The target is an ACT domain-containing protein from Pseudomonadota.

Target sequence: MTVAIKALDQLISSMQPELQPEVYVYCVWPLNKSWHGPLPLATFREKEGLTLVLTEPQAKDYQLDVLFRARWISLTVHSALEAVGLTAAFAQALADAGLSCNVFAGAYHDHLLVPVDQAEAAMQVLAQLQQSKQHHRQKG

Starting nanobody, numbered sequentially along the chain: QLQLVESGGGLVQAGGSLRLSCTASGSTGTMGWFRQGPGKEREFVAVITADGRKTYYVDSVKGRFTISRDNAKNTLYLQMNSLKSEDTAVYYCAAGEPGRLGYDYWGKGTRVTVSS

Computed backbone of the complex, before any changes:
Amino acid sequence: MTVAIKALDQLISSMQPELQPEVYVYCVWPLNKSWHGPLPLATFREKEGLTLVLTEPQAKDYQLDVLFRARWISLTVHSALEAVGLTAAFAQALADAGLSCNVFAGAYHDHLLVPVDQAEAAMQVLAQLQQSKQHHRQKG
Amino acid sequence: QLQLVESGGGLVQAGGSLRLSCTASGSTGTMGWFRQGPGKEREFVAVITADGRKTYYVDSVKGRFTISRDNAKNTLYLQMNSLKSEDTAVYYCAAGEPGRLGYDYWGKGTRVTVSS
Repeated sequence: MTVAIKALDQLISSMQPELQPEVYVYCVWPLNKSWHGPLPLATFREKEGLTLVLTEPQAKDYQLDVLFRARWISLTVHSALEAVGLTAAFAQALADAGLSCNVFAGAYHDHLLVPVDQAEAAMQVLAQLQQSKQHHRQKG
Repeated sequence: QLQLVESGGGLVQAGGSLRLSCTASGSTGTMGWFRQGPGKEREFVAVITADGRKTYYVDSVKGRFTISRDNAKNTLYLQMNSLKSEDTAVYYCAAGEPGRLGYDYWGKGTRVTVSS
């Protein structure tokens, strides 16, 4: 057994997915205008515009067109900078279950935005993946 | 144009069992069962991978429901045991295309009513 395999198993067993309560939406803001609304969960500047990830009520208050509705799952383990194998593991598990996700790598945690109607299935996939590695930690 | 047809719903007493079936008109990728109870949003019940090797269940049905598939018949099943009144819902079959993510195809649903 290699050390890399044990480290990945420890990261997987330690990830603690949390499903956040709000519905989030993807919107686009023109690059030639300043955004003066609420602080988005995430932004990304593209040639076509500024992607804004906002709660659904926030987007409605600003009459923004909604491109995609999602739920936010946070992986609470401190692993984002070290998680080369972790991202591949949970992305593969979700894909095997037919679930899509959008991964944001934060400074401390990975975050997922998944379609609203897939969020509970995604939580079960992640929970089962985490549980599949917990017995290895106990055996020590 | 993939079509999904559910069957097997009906009225059953609490503690009873039902088996739902869903026949697809062609090959499918991942498949699943979703349900919508009175006044509730549609919720995930169970998902099975395209090769049938992994299954996933919402916590409220674990140990009582079993999802399975027969790829030779393009058919998905849900065996529902120890039914409770909270299982009353319209049950929908959902599927994705082989090799693609998402559940793009949905059946019209089959009604399950659990009486006390």

All structures and binding outcomes here were computed, and none was tested by experiment.

## Design 1: T49S and Y56R

Benchmarked against the starting nanobody, the T49S/Y56R variant ranked lower for predicted binding. Binder T49 had rested against target D96, and binder Y56 against target A97, Q124, V125 and Q128. The variant could not be placed reliably. Arginine's charge may have suited that partly nonpolar patch poorly, but the two edits could not be judged separately. The start remained the template, the best design so far on which each new edit was made.

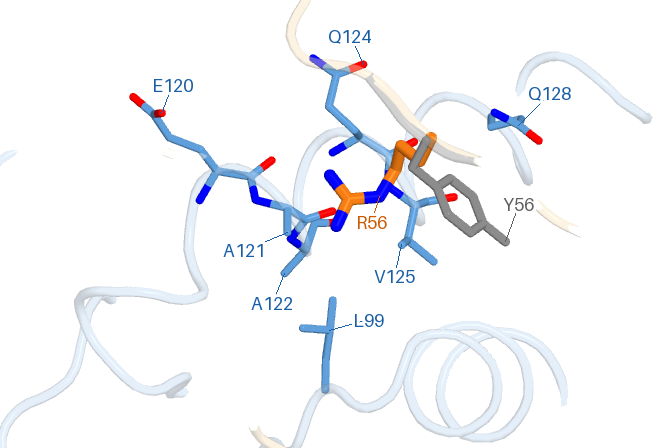
Y56R is overlaid on the template's pose near target Q124, V125 and Q128, with the old side chain gray, the new one orange and target residues blue. Here and below, any dashes link polar atoms that lie close in one sampled model; the text goes by what most predictions agree on, which may be fewer bonds.

## Design 2: G96T and L101P

Built from the template, the G96T/L101P variant was predicted to be a far stronger binder. Binder G96 had made no steady contact, whereas threonine grazed target G98. Proline at binder position 101 kept leucine's contact with target A95 and added G98. Both edits restrict backbone motion and may have steadied the binder's loop, though neither was tested alone. This design became the template.

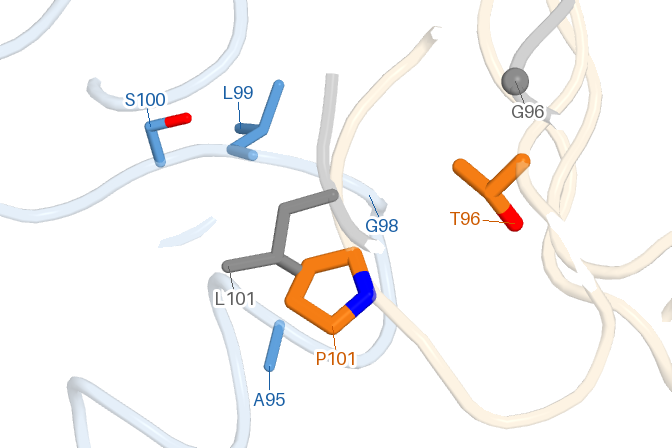
L101P and G96T are shown beside target A95, G98, L99 and S100.

## Design 3: Y103V

The Y103V variant was predicted to engage the target far less strongly than the template did. Binder Y103 had hydrogen-bonded to the backbone of target A97 and lain against G98. With valine, no dependable binding arrangement emerged. Valine is short and has no hydroxyl, so it probably could replace neither interaction.

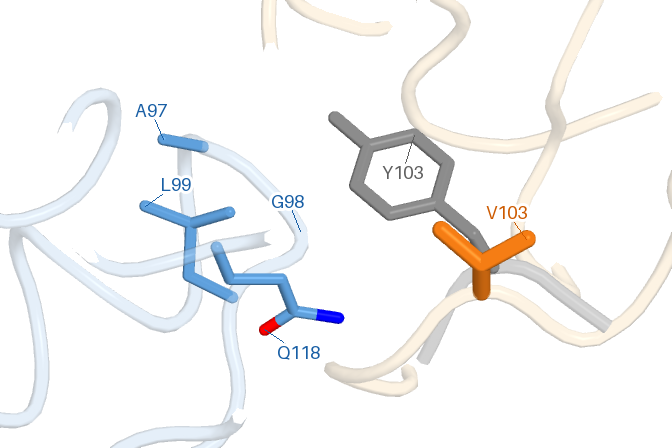
Y103V is shown with target A97, G98, L99 and Q118.

## Design 4: P101Y

Compared with the template, P101Y produced looser predicted binding. Tyrosine retained proline's contacts with target A95 and G98 and also reached L99 and S100, so the contacts alone did not explain the decline. Proline's constraint on the loop may have been worth more than the added surface.

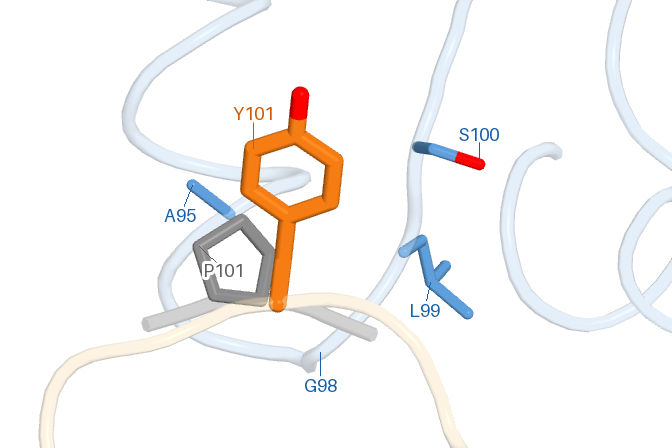
P101Y is shown next to target A95, G98, L99 and S100.

## Design 5: Y56H

Applied to the template, Y56H yielded a much looser binder in the prediction. Tyrosine had spanned target A97, Q124, V125 and Q128, all in helices, but the histidine variant found no convincing position. Histidine is also aromatic, yet smaller and more polar, which suggested that this patch needed a broad nonpolar surface and that a ring alone was insufficient.

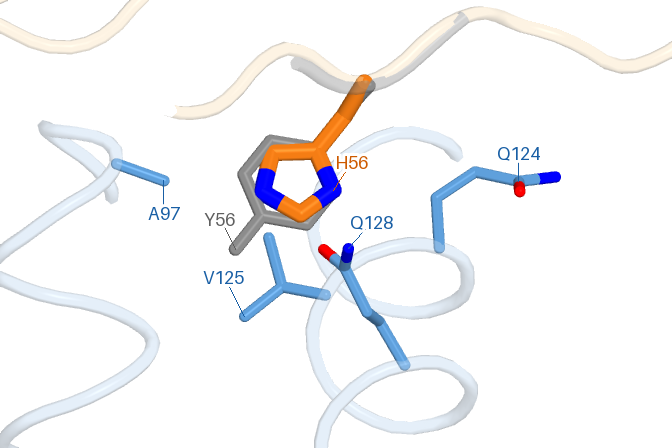
Y56H is shown among target A97, Q124, V125 and Q128.

## Design 6: T96L

T96L greatly weakened predicted binding. Binder T96 had only brushed target G98, yet with leucine the complex could not be modelled with confidence. So light a contact hardly accounted for the loss. The larger side chain may have crowded the binder's own loop and changed its shape.

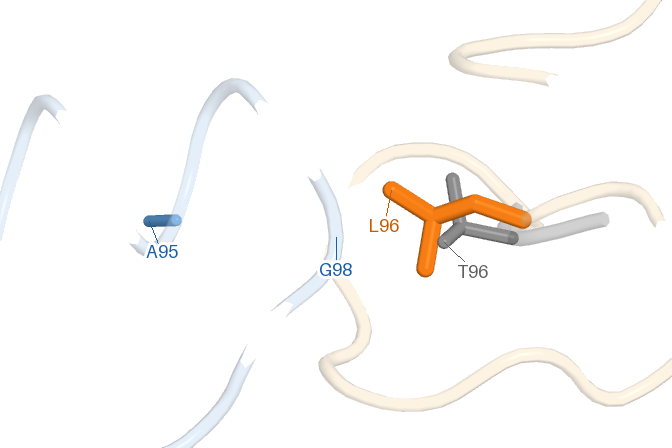
T96L in the binder is shown near target A95 and G98.

## Design 7: Y103N

Against the template, the Y103N variant ranked far lower for predicted binding. Its placement was uncertain, leaving no clear substitute for tyrosine's hydrogen bond to target A97 or its packing against G98. Asparagine can donate hydrogen bonds but is much shorter. Together with the valine result, this suggested that the position needed tyrosine's reach and ring.

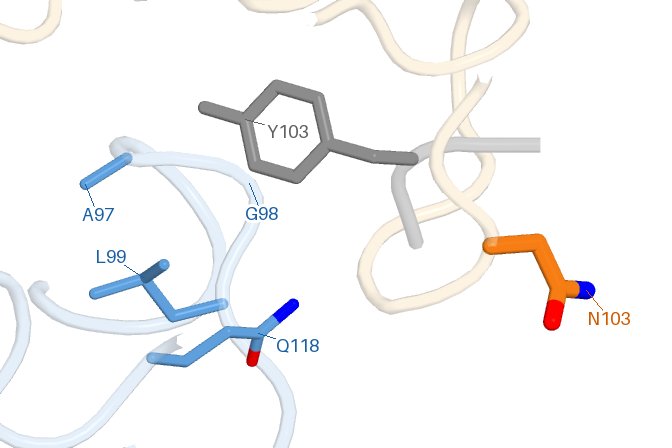
Y103N is shown alongside target A97, G98, L99 and Q118.

## Design 8: T30L

The T30L variant came out as a much weaker predicted binder than the template. Binder T30 had hydrogen-bonded to the backbone of target D96 and touched A97 and G98. The leucine variant had no reliable fit. Either the missing hydroxyl or the extra bulk so near the target's backbone could have been responsible, and this design alone could not distinguish them.

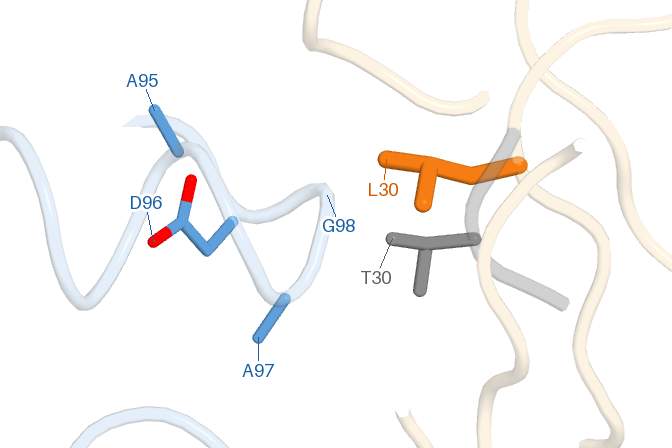
T30L is shown facing target A95, D96, A97 and G98.

## Design 9: Y56T and G102K

As modelled, the Y56T/G102K variant engaged the target far less strongly than the template did. Binder Y56 had covered the patch around target V125, while binder G102 had formed a backbone-to-backbone hydrogen bond with target G98. No trustworthy arrangement remained. Threonine offers less packing surface, and lysine may have obstructed the close approach that glycine allowed, but their shares of the loss were unknown.

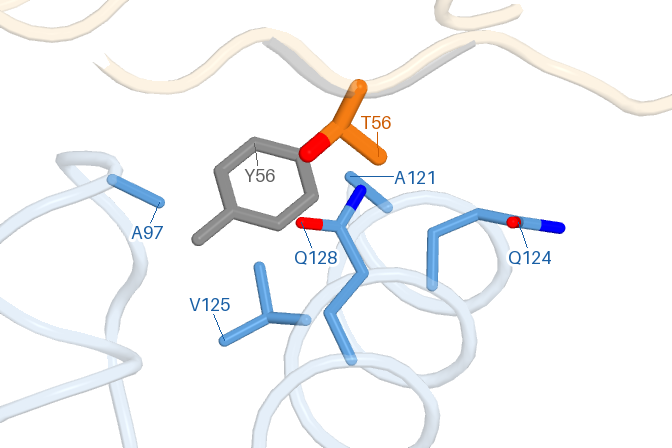
Y56T is superimposed on the template's pose beside target A97, Q124, V125 and Q128.

## Design 10: Y56V

Y56V gave looser computed binding than the template. Valine still met target Q124 and V125 but no longer reached A97 or Q128, and binder V47 also lost its contact with target A97. The penalty was milder than with histidine. A small nonpolar side chain apparently did part of tyrosine's job, while covering the whole patch took a larger one.

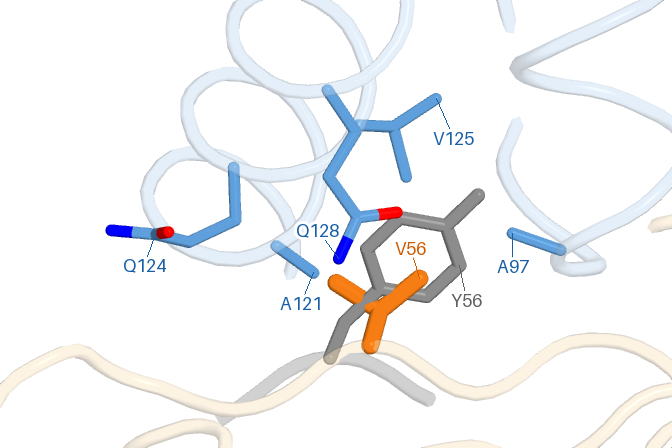
Y56V is shown with target A97, A121, Q124, V125 and Q128.

## Design 11: V47Y and T96N

Together, V47Y and T96N yielded a binder expected to be far looser than the template. Binder V47 had sat against target A97, and binder T96 had lightly touched target G98. The new residues' contacts could not be assigned with confidence. Tyrosine may have been too large for valine's space, or asparagine may have disturbed the loop, and the pairing left both possibilities open.

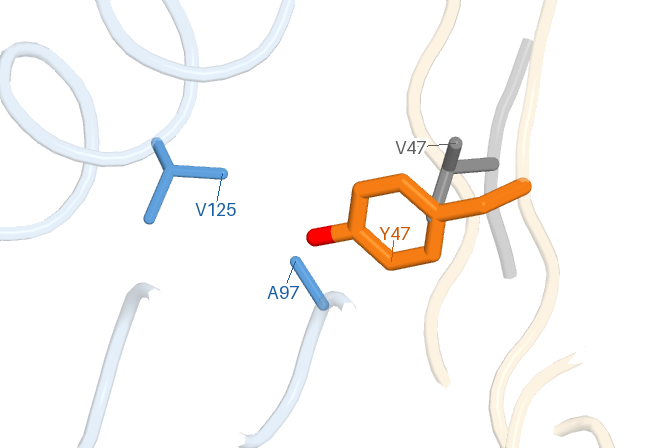
V47Y is shown near target A97 and V125.

## Design 12: P101G

P101G weakened modelled binding. Where proline had packed against target A95 and G98, glycine only skimmed G98. A salt bridge between binder E41 and target R69 also disappeared. With both glycine and tyrosine ranking below it, proline seemed to offer a useful combination of compact packing and backbone rigidity. Design 2 remained the template.

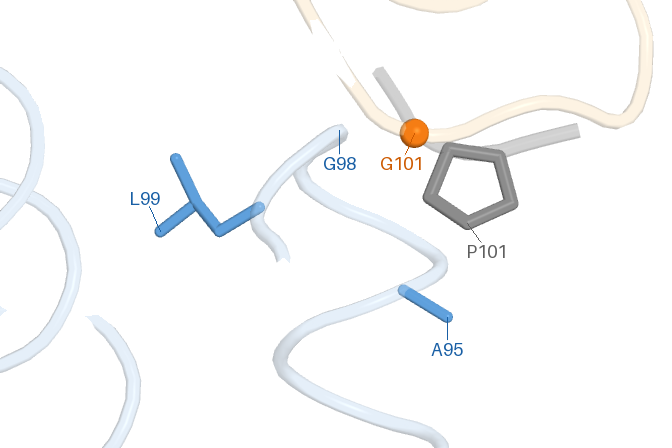
P101G is shown beside target A95, G98 and L99.

## Design 13: T30A

Benchmarked against the template, the T30A variant ranked higher for predicted binding. Alanine kept the contact with target A97 but gave up threonine's hydrogen bond to D96 and its packing against G98. Binder V47 lost touch with target A97 as well. These losses did not explain the gain, but they indicated that the hydrogen bond was dispensable. Read alongside T30L, the result suggested a tight space that favored a small side chain. This design became the template.

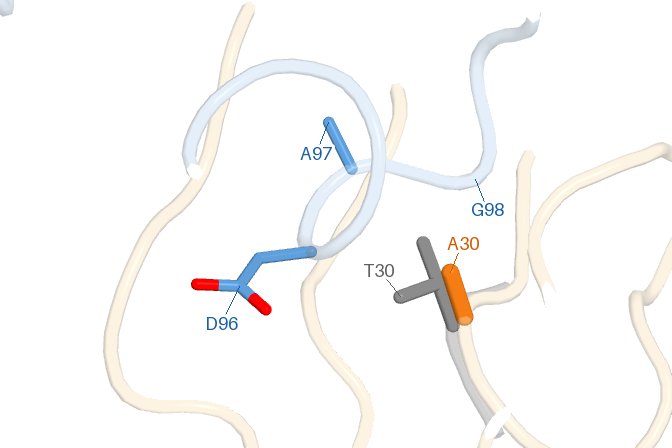
T30A is shown facing target D96, A97 and G98.

## Design 14: A30L and Y56R

Built from the new template, the A30L/Y56R variant was by far the weaker predicted binder. Binder A30 and Y56 had both contacted target A97, with Y56 extending across Q124, V125 and Q128. The variant could not be positioned reliably. The result was consistent with crowding at binder position 30 and a poorly tolerated charge at 56, without isolating either. Neither edit was kept.

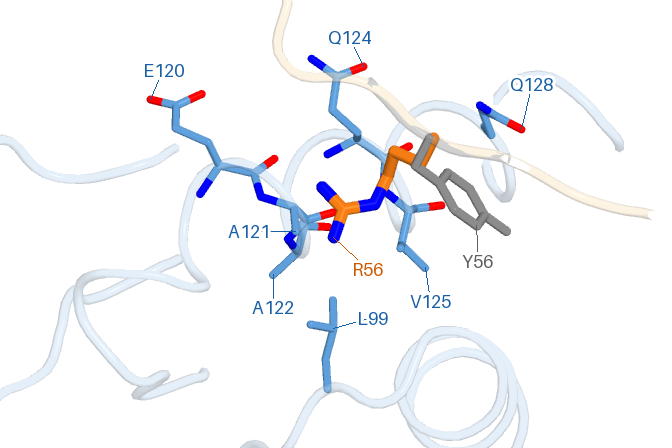
Y56R is laid onto the template's pose near target A121, Q124, V125 and Q128.

## Design 15: P101Y and Y103H

The P101Y/Y103H variant was computed to engage the target far less strongly than the template did. Binder Y101 touched target A95 but lacked proline's contact with G98. Binder H103 still lay against target G98, but its hydrogen bond shifted from the backbone of A97 to that of G98, and its packing against A97 was lost. Binder V47 regained contact with target A97. Histidine may have been too short to stand in for tyrosine, although P101Y had already been unfavorable alone. Both edits were dropped.

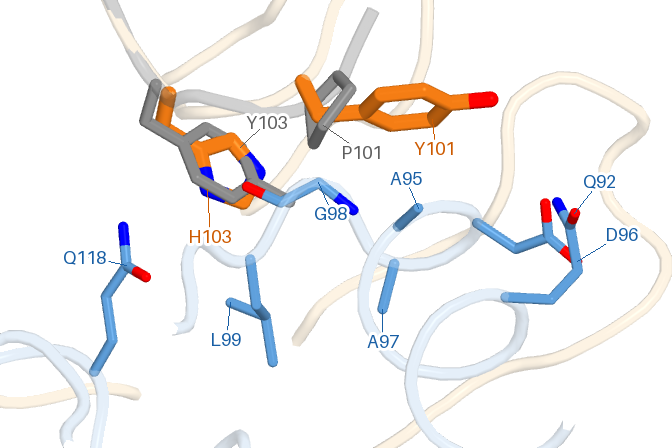
Y103H and P101Y are shown with target residues including A95, A97 and G98.

## The best design

Design 13 was the best overall. It carried T30A, G96T and L101P and ranked far above the start for predicted binding, with moderate confidence in its modelled interface.

Final sequence: QLQLVESGGGLVQAGGSLRLSCTASGSTGAMGWFRQGPGKEREFVAVITADGRKTYYVDSVKGRFTISRDNAKNTLYLQMNSLKSEDTAVYYCAATEPGRPGYDYWGKGTRVTVSS

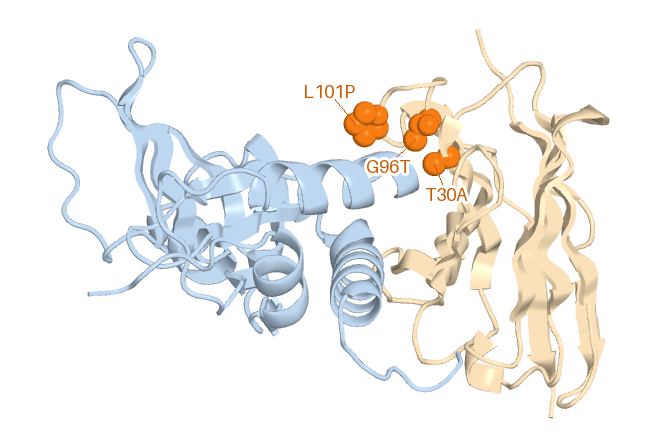
The final complex is shown with the target pale blue, the binder pale orange and the side chains that differ from the start as orange spheres.

## What the predictions favored

The predictions favored a close fit around target A95 to G98, where the binder's hydrogen bonds went to the backbone. Binder Y103 bonded to target A97, and binder G102 to target G98, although G102 was never edited alone. Around them, compact binder residues did best: alanine at 30, threonine at 96 and proline at 101.

On the helical surface formed by target A97, Q124, V125 and Q128, the favored residue was binder Y56, with its broad ring. In the final model, binder F44 also packed against target E120, A121 and Q124, binder D59 and K62 hydrogen-bonded to target Q124, binder T55 bonded through its backbone to target Q128, and binder R42 formed a salt bridge with target D117. These supporting positions were never varied, so their importance remained untested.

The predictions argued against replacing either tyrosine with a smaller residue, placing leucine at binder position 30 or 96, and exchanging P101 for glycine or tyrosine. Fit appeared to matter more than added contacts, since P101Y touched more of the target and ranked lower, while T30A touched less and ranked higher.